Target: the toxin-antitoxin biofilm protein TabA homolog from Shigella flexneri.

Target sequence: MIIGNIHNLQPWLPQELRQAIEHIKAHVTAETPKGKHDIEGNRLFYLISEDMTEPYEARRAEYHARYLDIQIVLKGQEGMTFSTQPAGAPDTDWLADKDIAFLPEGVDEKTVILNEGDFVVFYPGEVHKPLCAVGAPAQVRKAVVKMLMA

Starting nanobody, numbered sequentially along the chain: QVQLQESGGGLVQPGGSLRLSCAASGFTLEDPTMSWVRQAPGEGREWVSSIQGDGSNTYYADSVKGRFTIARDNVKNTLYLLMDSLKSDDTAVYYCARGDEEDFENSWGQGTQVTVSS

In silico complex, binder last:
């Protein structure tokens, strides 16, 4: 897990992650359509979304097995949780079909608040809970970069 | 691709009831969190309700708690919002949304208008 801001990339950020973030900065605008945008076929792409945040208790913890996430807040604010513990047994396992699994209640969770330009990186197996409300539920615009891990 | 189609809105008197439906295609209504969100004229979107897991975990905004019921039918691939004791403040366009996955296409439909007036 890595947290930062797209306008203050640390020199030790892995080069491939830096290049992906620089691509988002160069190509994504307020007018960029929602949906999938390819950078390098299925190996590297990003999703533009506009979603409603929800109360923390209404969100589910999840993890991926094949793709790394770079989650970037473009507009609005997102609460997110993560865990430093290994993922337990999922209660919903769609890893083979959709590269996602969901976890039951009781995950050990730590909270971050992401403002515009903030990003977080989740590697495969890292447990996270996105789209949590900071105060009242609100709309957030995001870019989620997906990078296939060998 | 995920597609969501809301229906069942209409004009209703205060104290009345409606059932909204959301037909899903392009995915199975198995265990993603599904949500209802509404937007009143000239206002931002407001979260209304969510359902997750095998349907046993449901959540409601305080403004609708005790009056609205979220449910799903996995055989028909359809999400429902059962609205009772409707008030003028419930007047809005209602959207269903698939909200579990930040890294898959999120979709909502065109919405269905609910109007509560005497």
């Amino acid at each position: 897990m890595i947290i930062g801001n797209i306008h203050n990339l640390q020199p030790w950020l892995p080069q491939e992650l830096r290049q992906a973030i620089e691509h988002i900065k160069a190509h994504v605008t307020a007018e960029t359509p929602k949906g999938k945008h390819d950078i390098e076929g299925n190996r590297l792409f990003y999703l533009i979304s506009e979603d409603m945040t929800e109360p923390y208790e209404a969100r589910r913890a999840e993890y991926h097995a094949r793709y790394l996430d770079i989650q970037i807040v473009l507009k609005g604010q997102e609460g997110m949780t993560f865990s430093t513990q290994p993922a337990g047994a999922p209660d919903t396992d769609w890893l083979a079909d959709k590269d996602i699994a969901f976890l039951p209640e009781g995950v050990d969770e730590k909270t971050v608040i992401l403002n515009e330009g903030d990003f977080v990186v989740f590697y495969p197996g890292e447990v996270h809970k996105p789209l949590c409300a900071v105060g009242a539920p609100a709309q957030v615009r995001k870019a989620v970069v997906k990078m296939l891990m060998a | 691709q995920v597609q969501l189609q809301e229906s069942g809105g209409g004009l209703v008197q205060p104290g009345g009831s409606l059932r909204l439906s959301c037909a899903a295609s392009g995915f199975t209504l198995e265990d993603p969190t599904m949500s209802w969100v509404r937007q009143a004229p000239g206002e931002g979107r407001e979260w209304v309700s969510s359902i997750q897991g095998d349907g046993s975990n449901t959540y409601y905004a305080d403004s609708v708690k005790g009056r609205f019921t979220i449910a799903r039918d996995n055989v028909k691939n359809t999400l429902y919002l059962l609205m009772d004791s409707l008030k003028s403040d419930d007047t809005a366009v209602y959207y269903c949304a698939r909200g579990d996955e930040e890294d898959f296409e999120n979709s909502w439909g065109q919405g269905t208008q609910v109007t509560v007036s005497s």

The structures and the effect of every mutation were inferred from computer predictions, not measured.

## Round 1: position 106

When asparagine 106 to aspartate was put into the binder's CDR3, predicted affinity fell. Neither this variant nor the starting design could be placed reliably on the target, so no contact explained the drop. The starting design was retained.

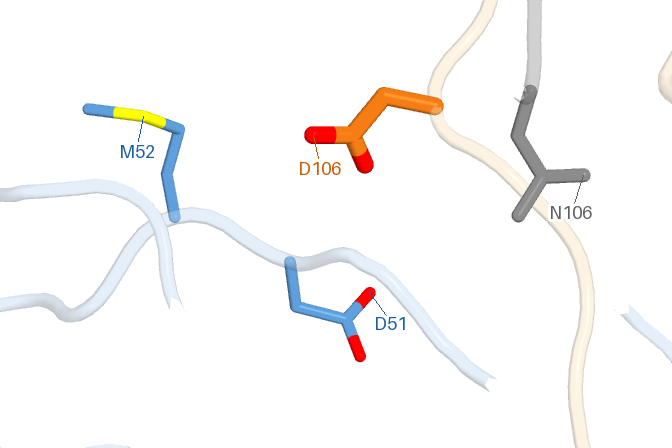
Asparagine 106 (gray, old binder overlaid on the new pose) to aspartate (orange), with target Asp51 and Met52 (blue). These views use one predicted model apiece and draw its polar contacts as dashes; the description keeps to bonds found in a majority of the models.

## Round 2: position 30

With glutamate 30 to valine installed in CDR1, the nanobody was predicted to be an inferior binder. Its placement remained uncertain, leaving the cause unknown, and the mutation was dropped.

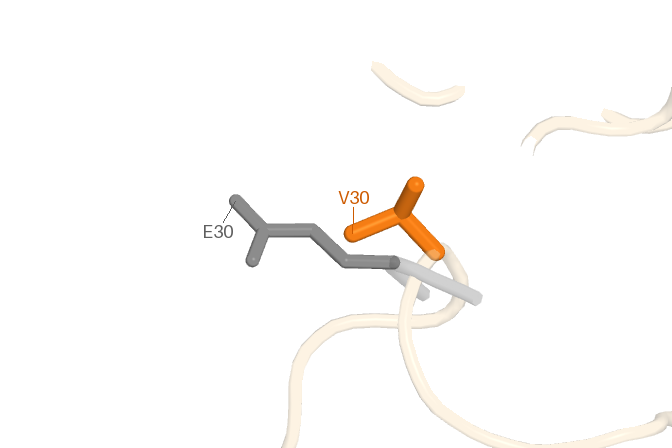
Glutamate 30 to valine, overlaid on the new pose, with no target residue near enough to draw.

## Round 3: position 99

Glycine 99 to asparagine, in CDR3, appeared beneficial to predicted binding. The nanobody now took a defined position, with Asn99 hydrogen bonding to target Glu54 and the backbone of target Met52, while its own backbone bonded to target Arg59. A short polar side chain in place of flexible glycine may have both steadied and anchored the loop. This became the best design so far.

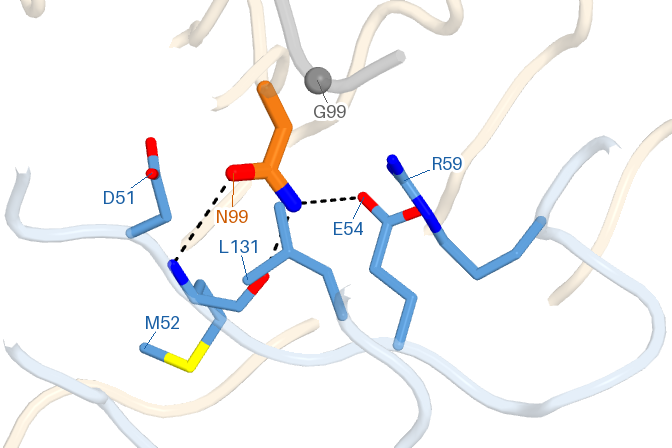
Glycine 99 to asparagine, with target Asp51, Met52, Glu54 and Arg59.

## Round 4: position 102

Glutamate 102 to alanine, in CDR3, likely made the modelled binder neither tighter nor looser than the best design so far. Glu102 had a hydrogen bond to target His64 and a salt bridge with Lys146, but sat near the target's acidic Glu62 and Asp69. Alanine instead rested against target Trp94 and Ile100. New packing and less repulsion plausibly offset the lost bonds. Glu102 stayed.

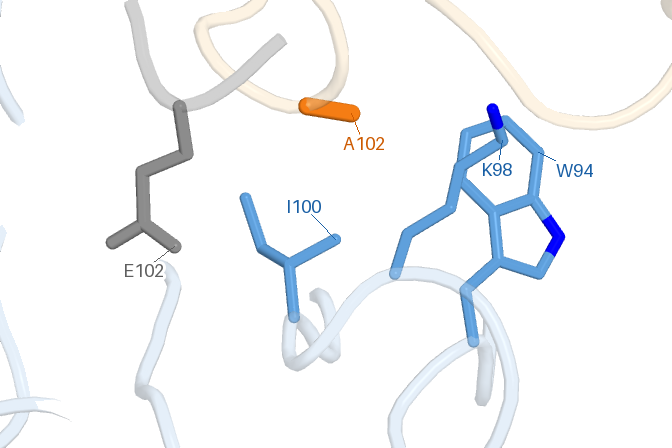
Glutamate 102 to alanine, overlaid on the new pose, with target Trp94, Lys98 and Ile100.

## Round 5: position 101

According to the structural model, glutamate 101 to threonine in CDR3 slightly increased binding. The glutamate had paired with target Lys142 but lay close to target Glu62 and Glu78. Threonine hydrogen bonded to that same Glu62 and met target Ile100 and Phe102. Removing a negative charge from acidic surroundings probably helped, and Thr101 was carried forward.

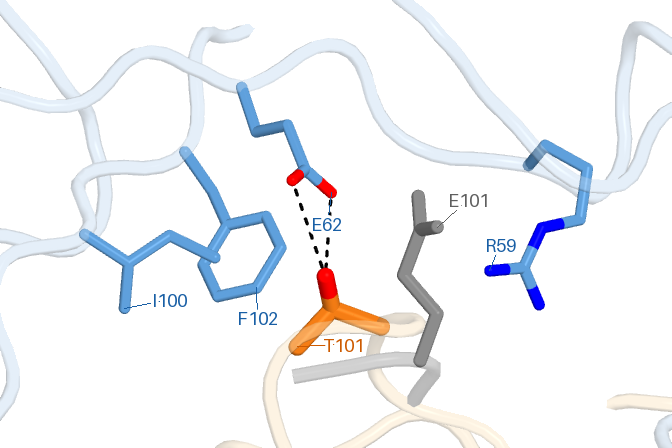
Glutamate 101 to threonine, overlaid on the new pose, with target Glu62, Ile100 and Phe102.

## Round 6: position 106

On this updated background, the asparagine 106 to aspartate variant's predicted affinity was maintained. The hydrogen bond to target Asp51 disappeared, and aspartate only grazed target Lys34. Gains elsewhere, including binder Asp31 against target Thr92 and Trp94, may have compensated. Asn106 was retained.

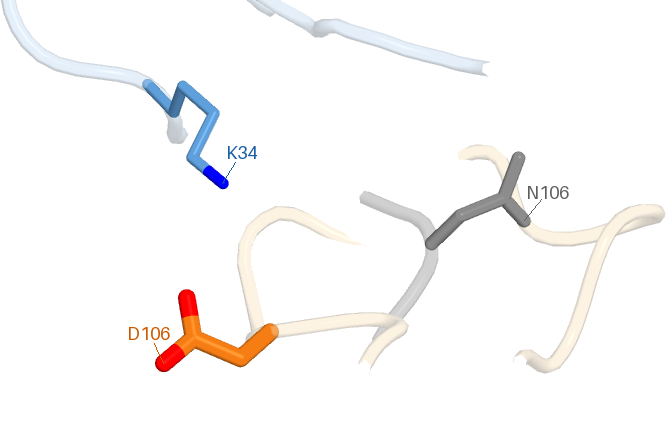
Asparagine 106 to aspartate, overlaid on the new pose, with target Lys34.

## Round 7: position 101

When threonine 101 to asparagine was put into the binder, predicted affinity held. Asparagine lay against target Leu131, giving up threonine's contacts with target Glu62, Ile100 and Phe102. This suggested that being uncharged mattered more here than any particular contact. Thr101 stayed.

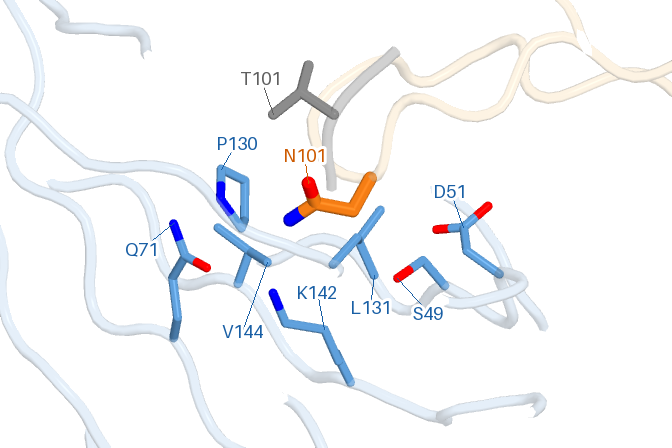
Threonine 101 to asparagine, overlaid on the new pose, with target residues including Pro130, Leu131 and Lys142.

## Round 8: position 99

With asparagine 99 to leucine installed, the nanobody was expected to be a poorer binder. Leucine kept the backbone bond to target Arg59 and fitted against target Met52 and Glu54, but could not hydrogen bond to that glutamate. Since the two side chains are similar in size, the lost polarity was a likely cause. Leucine was discarded.

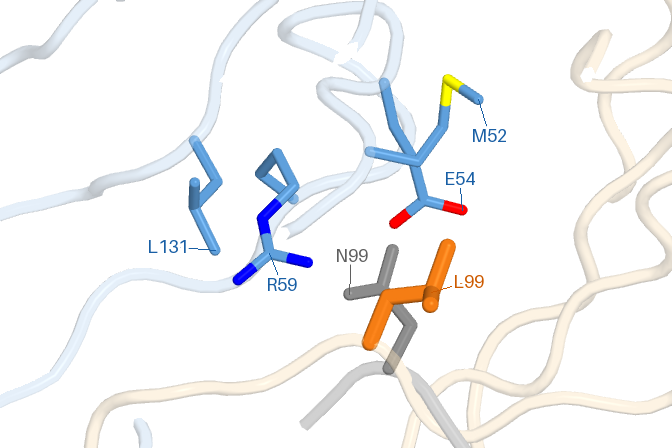
Asparagine 99 to leucine, with target Met52, Glu54, Arg59 and Leu131.

## Round 9: position 105

Glutamate 105 to isoleucine, in CDR3, appeared slightly beneficial to computed binding. The glutamate had no consistent partner, whereas isoleucine settled against target Gly35 and Leu47. Its branched hydrocarbon seemed to suit this small nonpolar patch. Ile105 joined Asn99 and Thr101 in the best design so far.

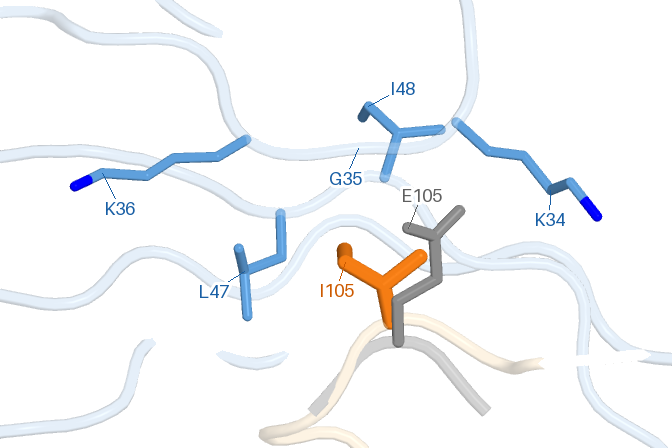
Glutamate 105 to isoleucine, with target Gly35, Lys36 and Leu47.

## Round 10: position 99

Asparagine 99 to arginine likely made the modelled binder looser than the best design so far. Arginine replaced the hydrogen bond to target Glu54 with salt bridges to Asp51 and Glu54, but brought its positive charge beside target Arg59. The nanobody shifted, and its Trp47 and Gln52 lost their packing against target Glu54 and Arg60, respectively. Bulk and repulsion apparently outweighed the new ion pairs, so Asn99 stayed.

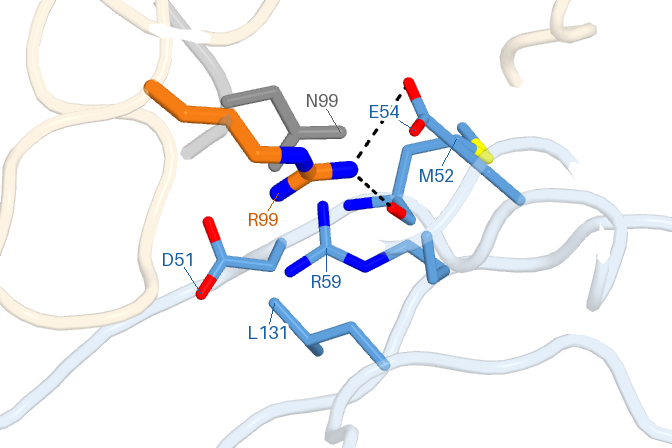
Asparagine 99 to arginine, with target Asp51, Met52, Glu54 and Arg59.

## Round 11: position 102

According to the structural model, glutamate 102 to glycine left binding essentially unaffected. Glu102 had by now been hydrogen bonding to target Gln71 and touching Val144, still near the target's Glu62 and Asp69. Glycine merely brushed the surface. The glutamate's favorable and repulsive contacts may have roughly cancelled. Glycine was not adopted.

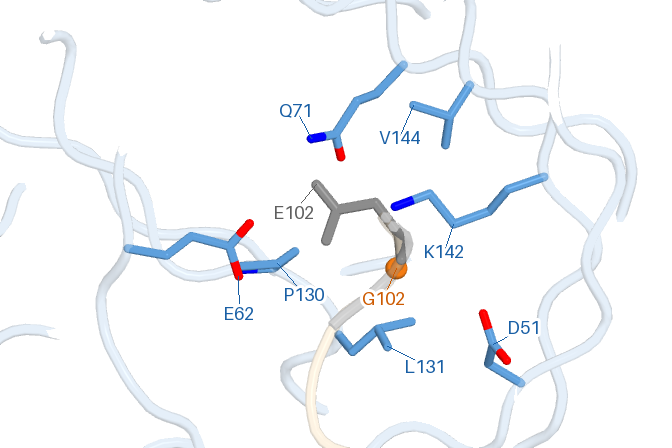
Glutamate 102 to glycine, with target residues including Glu62, Gln71 and Val144.

## Round 12: position 106

With Ile105 now present, the asparagine 106 to aspartate variant's predicted affinity decreased. Asn106 had bonded to target Asp51 and the backbone of target Glu50, while aspartate found no lasting partner. An amide can donate hydrogen bonds to this acidic stretch and a carboxylate cannot, though round 6 showed that the cost depended on the background. Asn106 was kept.

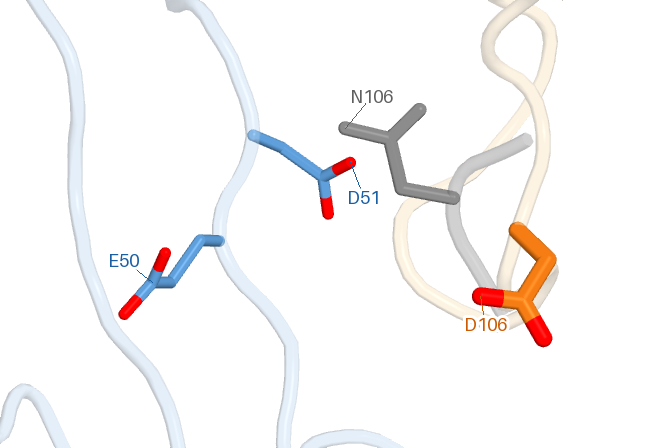
Asparagine 106 to aspartate, with target Glu50 and Asp51.

## Round 13: position 101

When threonine 101 to aspartate was put into the binder, computed affinity fell. Aspartate touched target Ile100, but the hydrogen bond to target Glu62 gave way to two neighboring negative charges. A new salt bridge from binder Asp100 to target Arg60 did not make up the difference. Both acids had now fared worse than threonine, pointing to repulsion, and Thr101 remained.

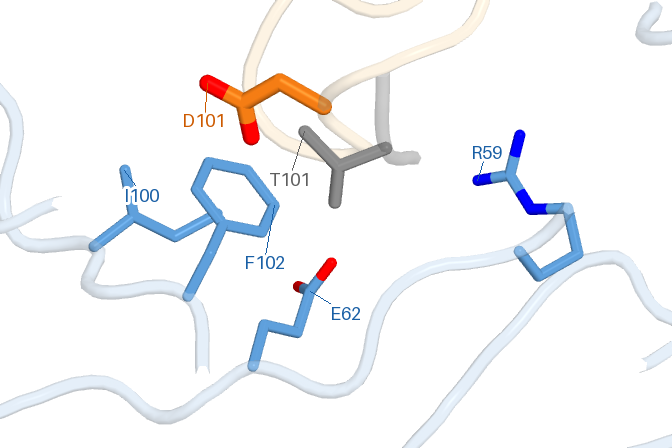
Threonine 101 to aspartate, with target Arg59, Glu62, Ile100 and Phe102.

## Round 14: position 53

With glycine 53 to glutamate installed in CDR2, the nanobody was predicted to be a weaker binder. Glycine had only skimmed target Arg60. Glutamate formed a salt bridge with it, but also approached target Asp91, and the nanobody moved, losing the bond from its Asn106 to target Asp51. The added ion pair seemed not to repay that disturbance, and Gly53 stayed.

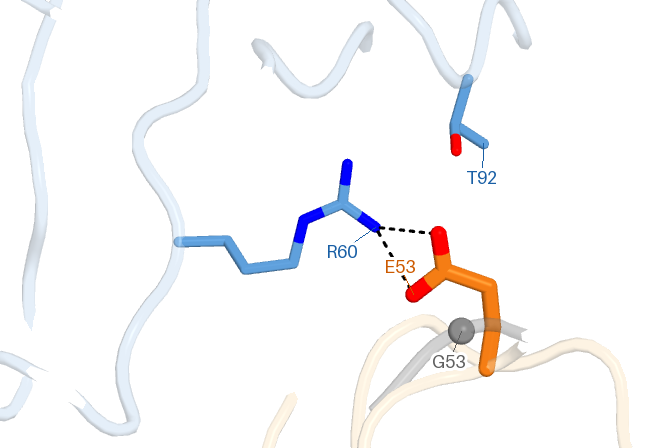
Glycine 53 to glutamate, with target Arg60 and Thr92.

## Round 15: position 35

Serine 35 to histidine, in CDR1, appeared highly detrimental to predicted binding. Serine had hydrogen bonded to target Glu54, and with histidine the nanobody could no longer be placed reliably. The ring was probably too large for the space that the hydroxyl occupied. The mutation was rejected.

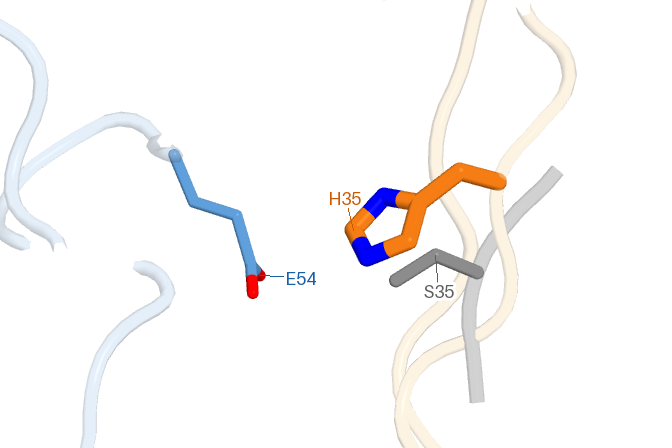
Serine 35 to histidine, with target Glu54.

## Round 16: position 35

Serine 35 to tyrosine likely made the modelled binder far looser than the best design so far. Again no dependable binding arrangement emerged. Tyrosine has a hydroxyl too, but at the far end of a ring, which supported the idea that only a small residue fitted here beside target Glu54. Ser35 was kept.

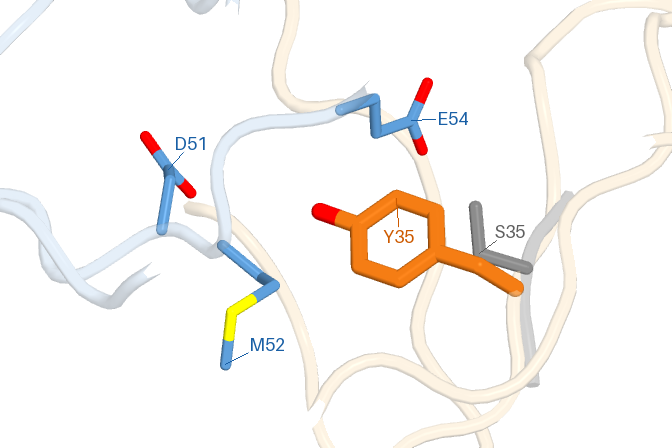
Serine 35 to tyrosine, with target Asp51, Met52 and Glu54.

## Round 17: position 102

According to the structural model, glutamate 102 to alanine on the current background left binding about the same. Alanine exchanged contacts with target Gln71 and Val144 for packing against the target's Trp94 and Phe102, and removed the charge near its Glu62 and Asp69. As in round 4, the trade seemed even, and Glu102 remained.

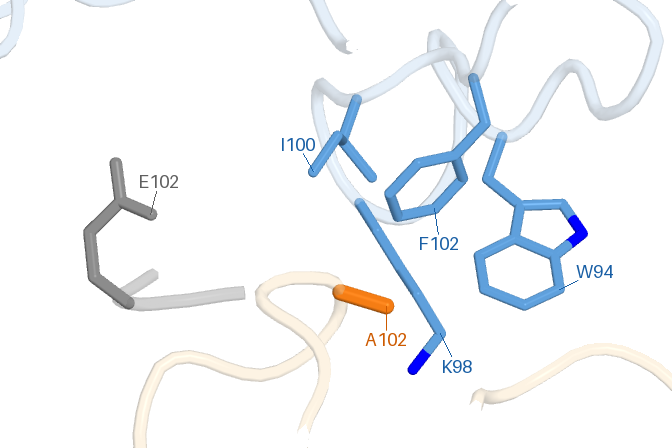
Glutamate 102 to alanine, overlaid on the new pose, with target Trp94, Lys98, Ile100 and Phe102.

## Round 18: position 33

The threonine 33 to histidine variant's predicted affinity increased greatly. This CDR1 threonine had scarcely reached target Arg60. Histidine lay against target Glu54 and hydrogen bonded to both Glu54 and Arg59, while binder Glu102 gained a salt bridge with target Lys142 but neared target Glu78. With its longer reach and two ring nitrogens, histidine probably reinforced the site already engaged by binder Ser35 and Asn99. His33 was carried forward.

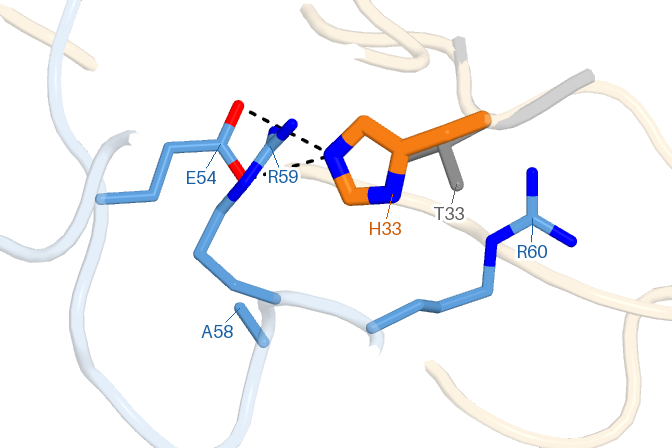
Threonine 33 to histidine, with target Glu54, Ala58, Arg59 and Arg60.

## Round 19: position 105

When isoleucine 105 to threonine was put into the binder, predicted affinity fell. Threonine lost isoleucine's contact with target Gly35 and found no stable replacement, and binder Glu102 lost its hydrogen bond to target Gln71 and its packing against Pro130. Both polar residues tried here trailed isoleucine, suggesting a preference for nonpolar bulk. Ile105 stayed.

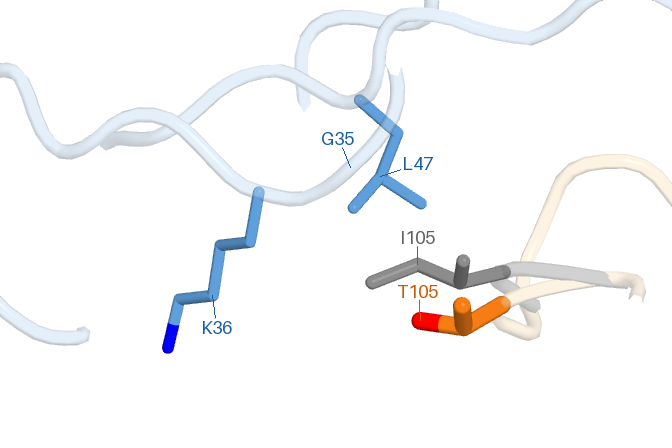
Isoleucine 105 to threonine, with target Gly35, Lys36 and Leu47.

## The final design

The best design overall came from round 18 and combined threonine 33 to histidine, glycine 99 to asparagine, glutamate 101 to threonine and glutamate 105 to isoleucine. It had a confidently modelled interface and was predicted to bind far better than the starting nanobody.

Final sequence: QVQLQESGGGLVQPGGSLRLSCAASGFTLEDPHMSWVRQAPGEGREWVSSIQGDGSNTYYADSVKGRFTIARDNVKNTLYLLMDSLKSDDTAVYYCARNDTEDFINSWGQGTQVTVSS

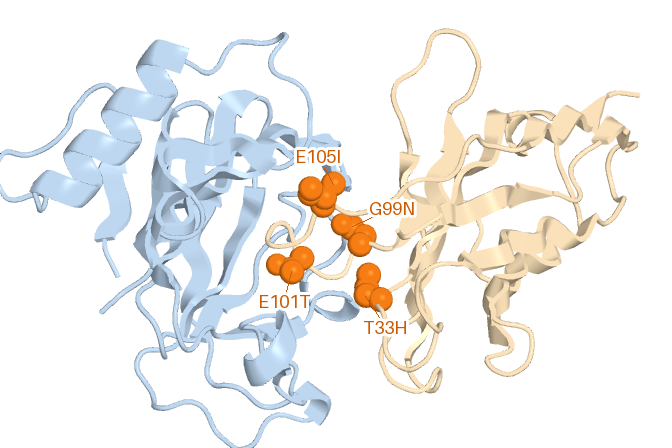
The final complex, with the target pale blue, the binder pale orange and the mutated side chains as orange spheres.

## What the predictions favored

The predictions favored well-fitted hydrogen-bonding side chains around target Glu54 and Arg59: histidine at binder position 33, a small serine at 35 and asparagine at 99. Further along CDR3, they favored a neutral polar residue at 101, nonpolar isoleucine at 105 against target Gly35, and an amide at 106 facing target Asp51. Binder position 102 tolerated alanine and glycine despite the glutamate's contacts.

Other contacts in the final model went untested. The binder's framework residues Val37, Trp47 and Trp108 gathered around target Met52, and binder Phe104 lay against target Trp94, Lys98 and Ile100. Binder Asp100 and Asp103 formed salt bridges with target Arg60 and Lys146, respectively.

The predictions most strongly disfavored bulky rings at binder position 35. They also disfavored leucine or arginine at 99, acids at 101, threonine at 105, glutamate at 53 and, in most backgrounds, aspartate at 106. New salt bridges did not pay off when they came with a like charge nearby and a shift of the nanobody.